# Substitutions in a nanobody against barnacle ubiquitinyl hydrolase 1

An arginine stands out on one face of ubiquitinyl hydrolase 1 from Amphibalanus amphitrite, placing a positive charge near a glutamate-bearing helix. The nanobody (VHH) examined here is modelled across this face and the adjoining strands and loops. All structures and outcomes come from computational prediction, and none has been confirmed by experiment.

Target sequence: MLRGQGNGGCPRLPCHQAPPGRLPEPQHQSPISNLFGGQYKSTLRCVSCGNQSAKFEAFSHLSVPMPARASQCSLHECIQLFVEGDTISGWTCPECQSSDDRATKRLDIWRLPPVLIIHIQRFFNDGAWKKNQSSVLCPLKNLDMSRHLATKDAHQQHHRYHLYGVVNHYGSMDSGHYTAFCRAPNTDRWHKYDDHQVHELSGGSVRSSAGYLLFYSAIDQRL

Starting nanobody sequence: QVQLQESGGGLVQAGGSLRLSCTTSGFYSGISELSWFRQAPGEEREFVGAIFAFQGITYYADSVKGRFTISRDNAKNTFYLQMNSLKTEDTAVYYCAADVFEYDEGEPDRYWGQGTQVTVSS

The two are predicted to dock like this:
Amino acid sequence: MLRGQGNGGCPRLPCHQAPPGRLPEPQHQSPISNLFGGQYKSTLRCVSCGNQSAKFEAFSHLSVPMPARASQCSLHECIQLFVEGDTISGWTCPECQSSDDRATKRLDIWRLPPVLIIHIQRFFNDGAWKKNQSSVLCPLKNLDMSRHLATKDAHQQHHRYHLYGVVNHYGSMDSGHYTAFCRAPNTDRWHKYDDHQVHELSGGSVRSSAGYLLFYSAIDQRL
Amino acid sequence: QVQLQESGGGLVQAGGSLRLSCTTSGFYSGISELSWFRQAPGEEREFVGAIFAFQGITYYADSVKGRFTISRDNAKNTFYLQMNSLKTEDTAVYYCAADVFEYDEGEPDRYWGQGTQVTVSS
């Protein structure tokens, strides 16, 4: 009988079927998954009766949406949209079997990896493929992910990061040009890599870029 | 310098409504997020809700969703917390905060108001 410890006297907590100490099976662990692999808790809530079901899902990167009508937004705003999730349809509640067939899906970040890759969802389809070219303002240093963690009491996980890489994409979905910004270890200097060209950058140019992939490394002694 | 000042706190009966205001001064184009927190005696300060400055997207703690609403009046440099259907559990000191984008490298700096007491009696 596999049970979490310590919460006597309460009704069973179905959303806690897997206590935090029961991570995914070791067969999913590899050098790649150990560096980049994280976990989020996906919760479905029936809009009719409020019944919830939850499961833990592995991730190798966070793919975060952008606000639809933004000229500019912050990274934290994009992550908040990811966590709030969306309403889904075509789901039948096992408890009430409501004719509404809708649920809200919430994605709570549960475990963060030593290297956090964040993909900014710039491409969308509203009849044709388009690209949101808004700037995403992101911290270069000391990104604090703790505000997005579902387990406020488990601060033993990675939760603070320095940005060390940005991949930029210019052009359309079918064609385009990629550049990279990289922070040199130990010097804290940024350079732009554009094919064979390399140029030093200021941090301001990195923060206000139209980044497509952001690479963060943990600084909280677990890295 | 940068300042935030809350107002509108007071005593209200359960089921009632109250609107808090937070006036910001000394901020120019640097604010990225405006938020409300609360703290009951002996407890940690807890998040209530926020509005992102660029897009006006709001989000709330589960305990207040559907009852509390955040709005702004940029002309008055003021944002509001409208609290409806108040419960005794909502009794706390309420703080506003502003996250200010700096041109340096880190997270936005967070500035706090001094707090305003809200007491909900049964």

Residues are numbered sequentially along each chain, without an antibody numbering scheme. The nanobody's first binding loop, CDR1, faces that arginine, Arg147. CDR2 covers the target helix that includes His76 and Glu77, and CDR3 reaches the stretch from Leu137 to Asp144. Each variant makes one substitution in the parent, meaning the best design up to that point.

## 1. Phe54 to Gln

Phe54 in CDR2 rests against target Gln72, Cys73 and Leu137. With glutamine in its place, predicted affinity is lower, and the parent is kept. The variant has no reliable pose, so its contacts are unknown, but a flexible polar side chain is probably a poor replacement for a flat nonpolar ring.

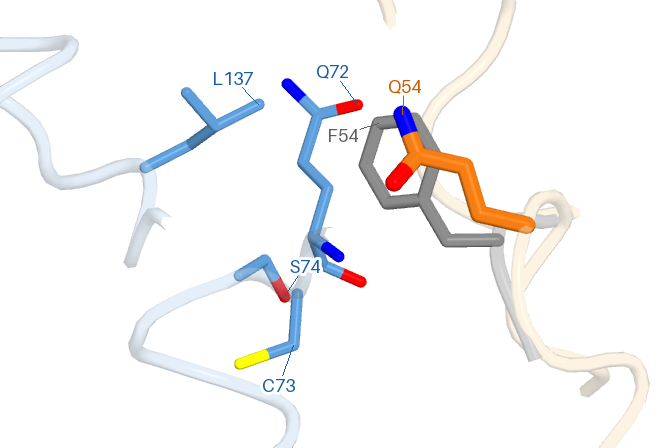
Phe54 to Gln, laid onto the parent's pose, with the old side chain in gray, the new one in orange and target Gln72, Cys73, Ser74 and Leu137 in blue. The close-ups each come from a single predicted structure, whose polar contacts are dashed; the text counts only contacts that most of the models share.

## 2. Glu107 to Tyr

Glu107 in CDR3 lies against target His76, Leu143 and Asp144, and it hydrogen-bonds to His76 and the Asp144 backbone. Tyrosine gives far lower predicted affinity and is not retained. This variant cannot be placed on the target with confidence. The loss of a hydrogen-bonding carboxylate, the bulk of the ring or both may be responsible.

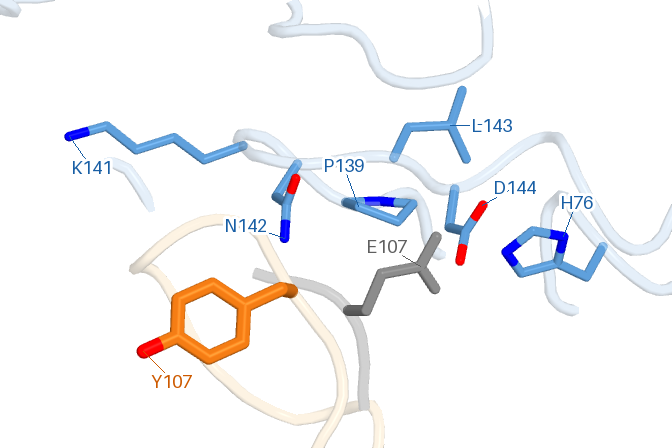
Glu107 to Tyr, laid onto the parent's pose, near target His76, Lys141, Leu143 and Asp144.

## 3. Ile57 to Arg

Ile57 in CDR2 touches target Pro67, Glu77 and Leu81. Predicted affinity is higher with arginine, and this variant becomes the parent. Arg57 still contacts Leu81 and adds a salt bridge to target Glu84. Arginine plausibly suits this mixed surface because its hydrocarbon stem covers the leucine while its tip reaches the acid. Elsewhere, nanobody Gln55 loses contact with target Glu77, and nanobody Phe101 with target Arg207.

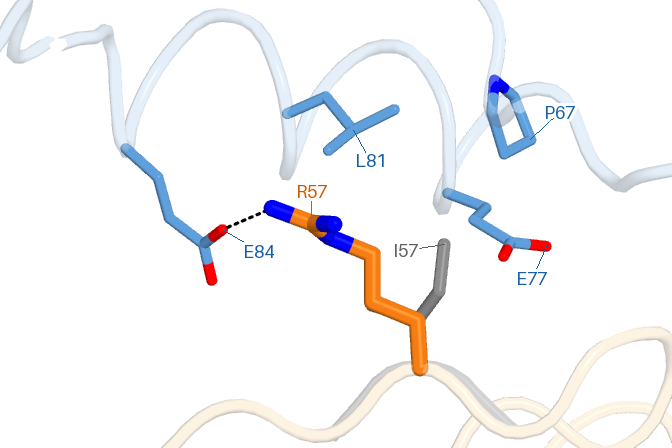
Ile57 to Arg beside target Pro67, Glu77, Leu81 and Glu84.

## 4. Pro108 to Glu

Pro108 in CDR3 makes no consistent contact with the target. Glutamate raises predicted affinity and is carried forward with Arg57.

Glu108 only grazes target His76 and Pro139, but contacts change along the loop. Nanobody Phe101 now meets target Cys138 and Pro139, and nanobody Tyr103 meets target Leu137. Nanobody Glu105 gives up its packing against target Leu140 and its backbone hydrogen bonds to Leu140 and Lys141. Because proline restricts the backbone, its removal may let CDR3 settle into a better fit.

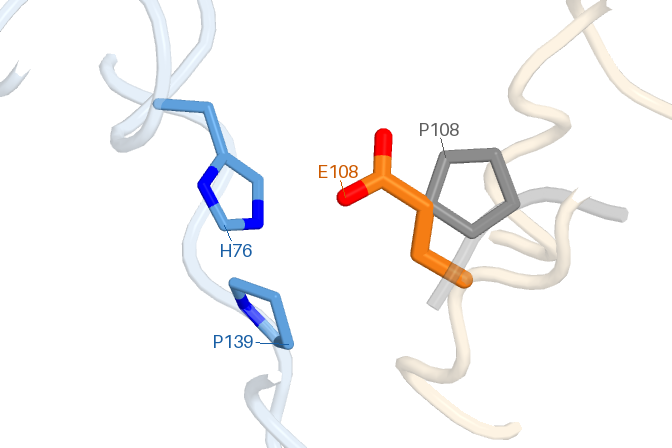
Pro108 to Glu with target His76 and Pro139.

## 5. Phe52 to Arg

Phe52 in CDR2 lies across His76, Glu77 and Gln80 of the target helix. Predicted affinity is far lower with arginine, so phenylalanine stays. No dependable pose emerges. Although Glu77 offers an opposite charge, the position appears to need a broad ring against the helix, and a nearby acid is not reason enough to introduce a base.

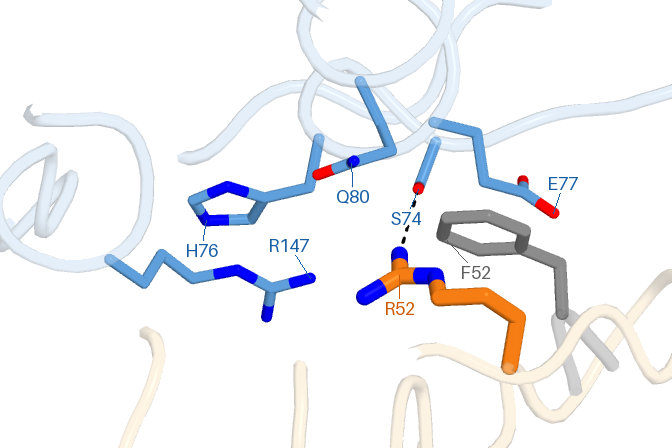
Phe52 to Arg among target Ser74, His76, Glu77, Gln80 and Arg147.

## 6. Gly106 to Tyr

In the current parent, Gly106 in CDR3 forms backbone-to-backbone hydrogen bonds with target Leu140 and Lys141. Substituting tyrosine lowers predicted affinity, and glycine is kept. Tyr106 leans on target Leu140 and Arg207 and keeps the bond to Leu140, but the bond to Lys141 is gone. The added packing, including that of nanobody Glu108 against target Pro139, apparently does not repay the cost of fitting a large ring into a close backbone pairing.

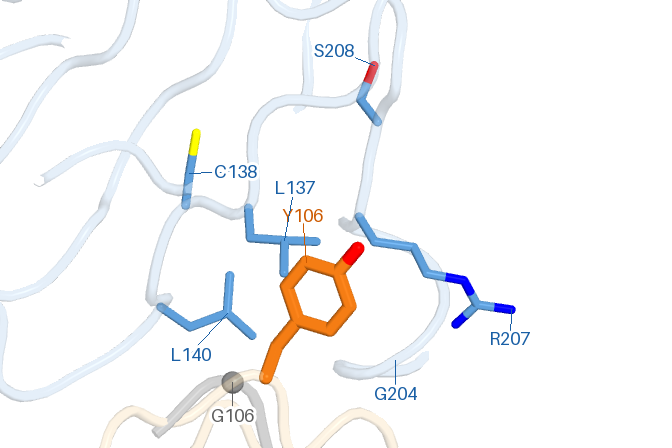
Gly106 to Tyr near target Cys138, Leu140, Gly204 and Arg207.

## 7. Phe54 to Ile

Isoleucine replaces the CDR2 ring that spans target Gln72, Cys73 and Leu137. The result is lower predicted affinity, and the parent stands. Ile54 reaches only Gln72. Hydrophobicity alone seems insufficient, since the shorter, branched side chain cannot cover the same patch.

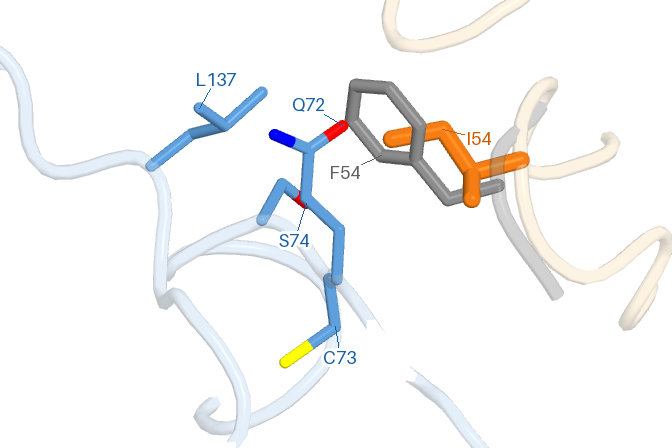
Phe54 to Ile with target Gln72, Cys73, Ser74 and Leu137.

## 8. Gly106 to Ala

Alanine adds a methyl group at nanobody Gly106, whose backbone pairs with target Leu140 and Lys141. Predicted affinity is essentially unchanged, and the parent keeps glycine. Ala106 retains only the bond to Leu140 and also nestles against that residue, while nanobody Glu107 loses contact with target Lys141. A small gain in packing may balance these losses.

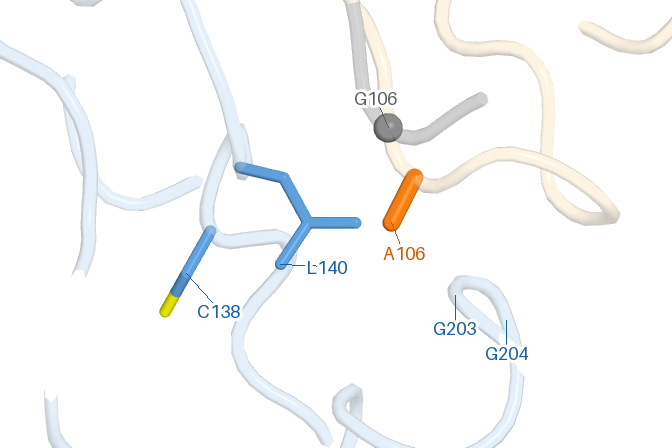
Gly106 to Ala beside target Cys138, Leu140, Gly203 and Gly204.

## 9. Glu33 to Arg

Glu33 in CDR1 forms a salt bridge with target Arg147. Reversing its charge makes predicted affinity far lower, and the substitution is dropped. The variant's placement is uncertain. The likely cause is loss of the salt bridge, perhaps compounded by repulsion between the arginines.

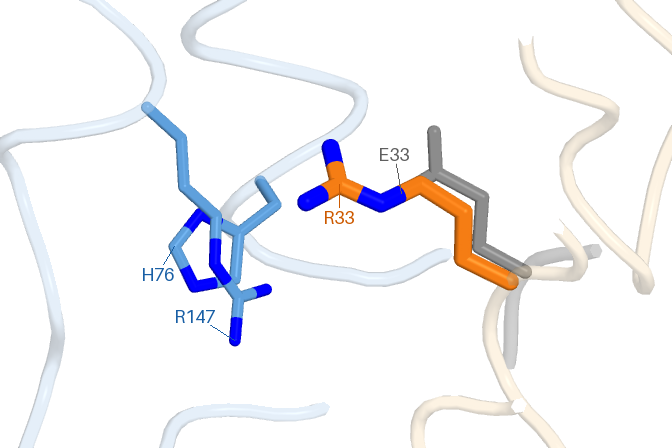
Glu33 to Arg with target His76 and Arg147.

## 10. Phe54 to Tyr

Tyrosine adds a hydroxyl to nanobody Phe54, which sits against target Gln72, Cys73 and Leu137. Predicted affinity is lower than the parent's, so Phe54 remains. Tyr54 touches the same residues, leaving the result unexplained by contacts. One possibility is that the hydroxyl sheds water without finding a hydrogen-bond partner.

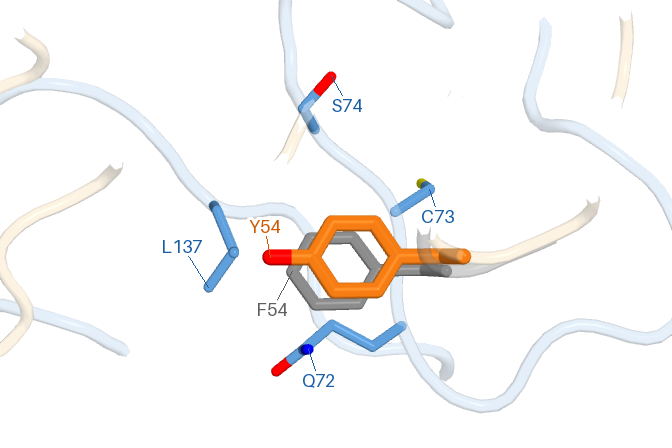
Phe54 to Tyr beside target Gln72, Cys73, Ser74 and Leu137.

## 11. Glu33 to Gly

Glycine removes the CDR1 side chain that pairs with target Arg147. This variant has far lower predicted affinity and is set aside. It yields no trustworthy pose. Since glycine introduces no positive charge, losing the carboxylate is the simplest explanation shared with the arginine variant, though added backbone flexibility could contribute.

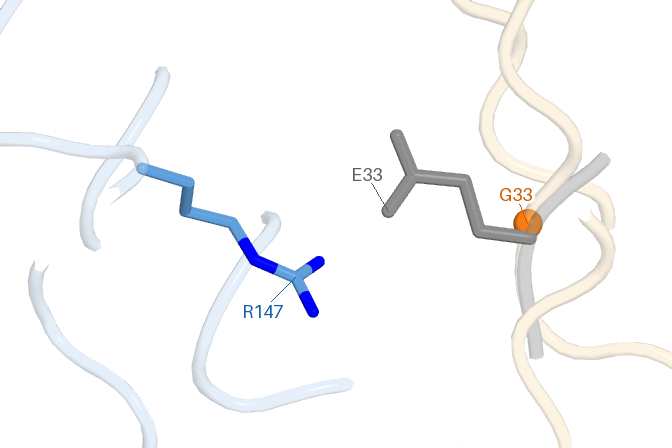
Glu33 to Gly with target Arg147.

## 12. Gln55 to Ser

In the current parent, Gln55 in CDR2 contacts only target Pro67. Serine gives higher predicted affinity and joins Arg57 and Glu108 in the new parent. Ser55 hydrogen-bonds to target Glu77. A short hydroxyl side chain probably makes this bond with little loss of freedom, whereas the longer glutamine has no polar partner in the preceding parent.

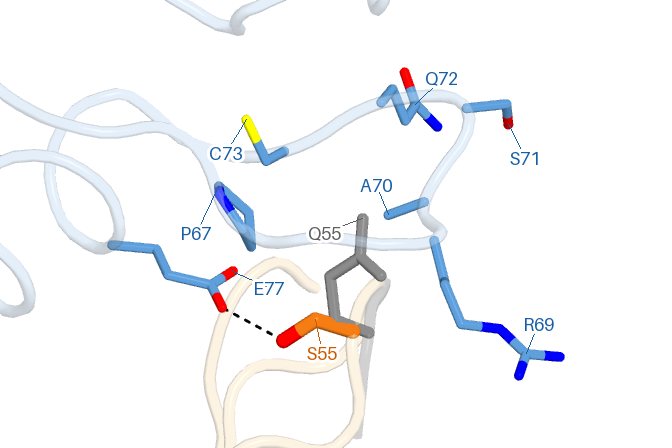
Gln55 to Ser among target Pro67, Ala70, Gln72 and Glu77.

## 13. Glu102 to Ser

Glu102 in CDR3 has no persistent partner on the target. With serine, predicted affinity stays about level, and the parent is retained. Ser102 makes no lasting contact either, which suggests that this side chain contributes little despite lying in a binding loop.

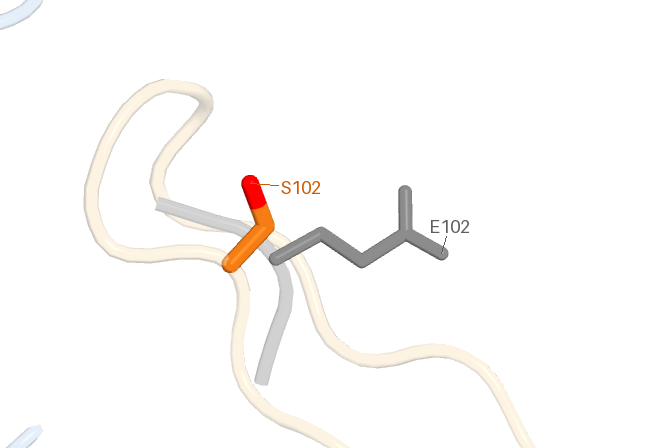
Glu102 to Ser, with no target residue near enough to be drawn.

## 14. Ser55 to Pro

Ser55 in CDR2 hydrogen-bonds to target Glu77. Proline leaves predicted affinity far lower, and serine is kept. Pro55 touches target Ala70 but lacks the hydrogen bond, and neighbouring nanobody Phe54 comes away from target Cys73 and Leu137. Proline's constrained backbone probably distorts CDR2, spreading the cost beyond the substituted position.

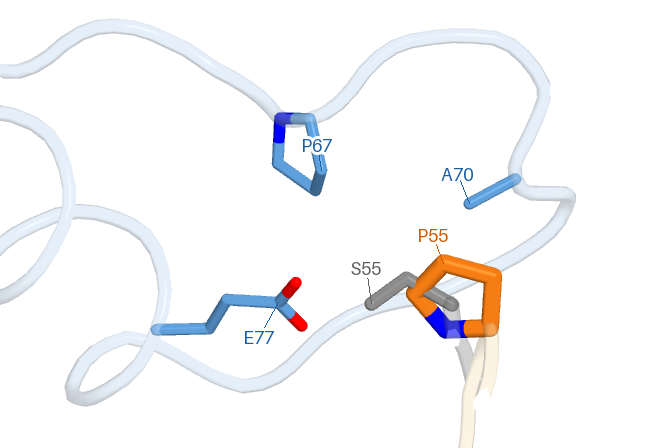
Ser55 to Pro near target Pro67, Ala70 and Glu77.

## The best design and what the predictions favor

The best design is variant 12, which combines Ile57 to Arg, Pro108 to Glu and Gln55 to Ser. Its predicted affinity is far higher than that of the starting nanobody, and its interface is modelled with confidence.

Final nanobody sequence: QVQLQESGGGLVQAGGSLRLSCTTSGFYSGISELSWFRQAPGEEREFVGAIFAFSGRTYYADSVKGRFTISRDNAKNTFYLQMNSLKTEDTAVYYCAADVFEYDEGEEDRYWGQGTQVTVSS

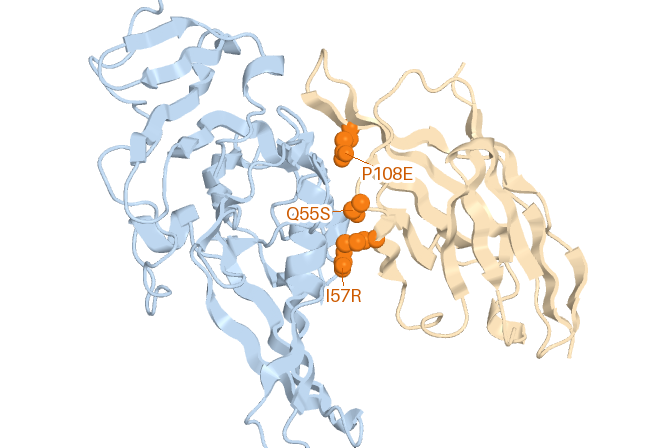
The final complex, with the target in pale blue, the nanobody in pale orange and the side chains that differ from the start as orange spheres.

The predictions favor a binder that matches the target's charges locally. Position 33 needs an acid facing target Arg147, which also hydrogen-bonds to nanobody Tyr59. Arginine suits position 57, where in the final model it covers target Leu81 and forms salt bridges with Glu77 and Glu84. A small hydrogen-bond donor at position 55 also engages Glu77. Phenylalanine is preferred at position 52, against the helix, and at position 54, where glutamine, isoleucine and even tyrosine fall short.

In CDR3, the predictions favor glycine or alanine at position 106, close to the backbone of target Leu140. They prefer glutamate to tyrosine at position 107, which ends up against target Lys141. They also prefer glutamate to proline at position 108, where it hydrogen-bonds to target His76 in the final model while nanobody Phe101 and Tyr103 cover the surface around target Leu137. Position 102 tolerates serine. The changes to avoid are removing or reversing the charge at 33, replacing the phenylalanines at 52 and 54, adding a bulky ring at 106 or 107, and placing proline at 55 or 108.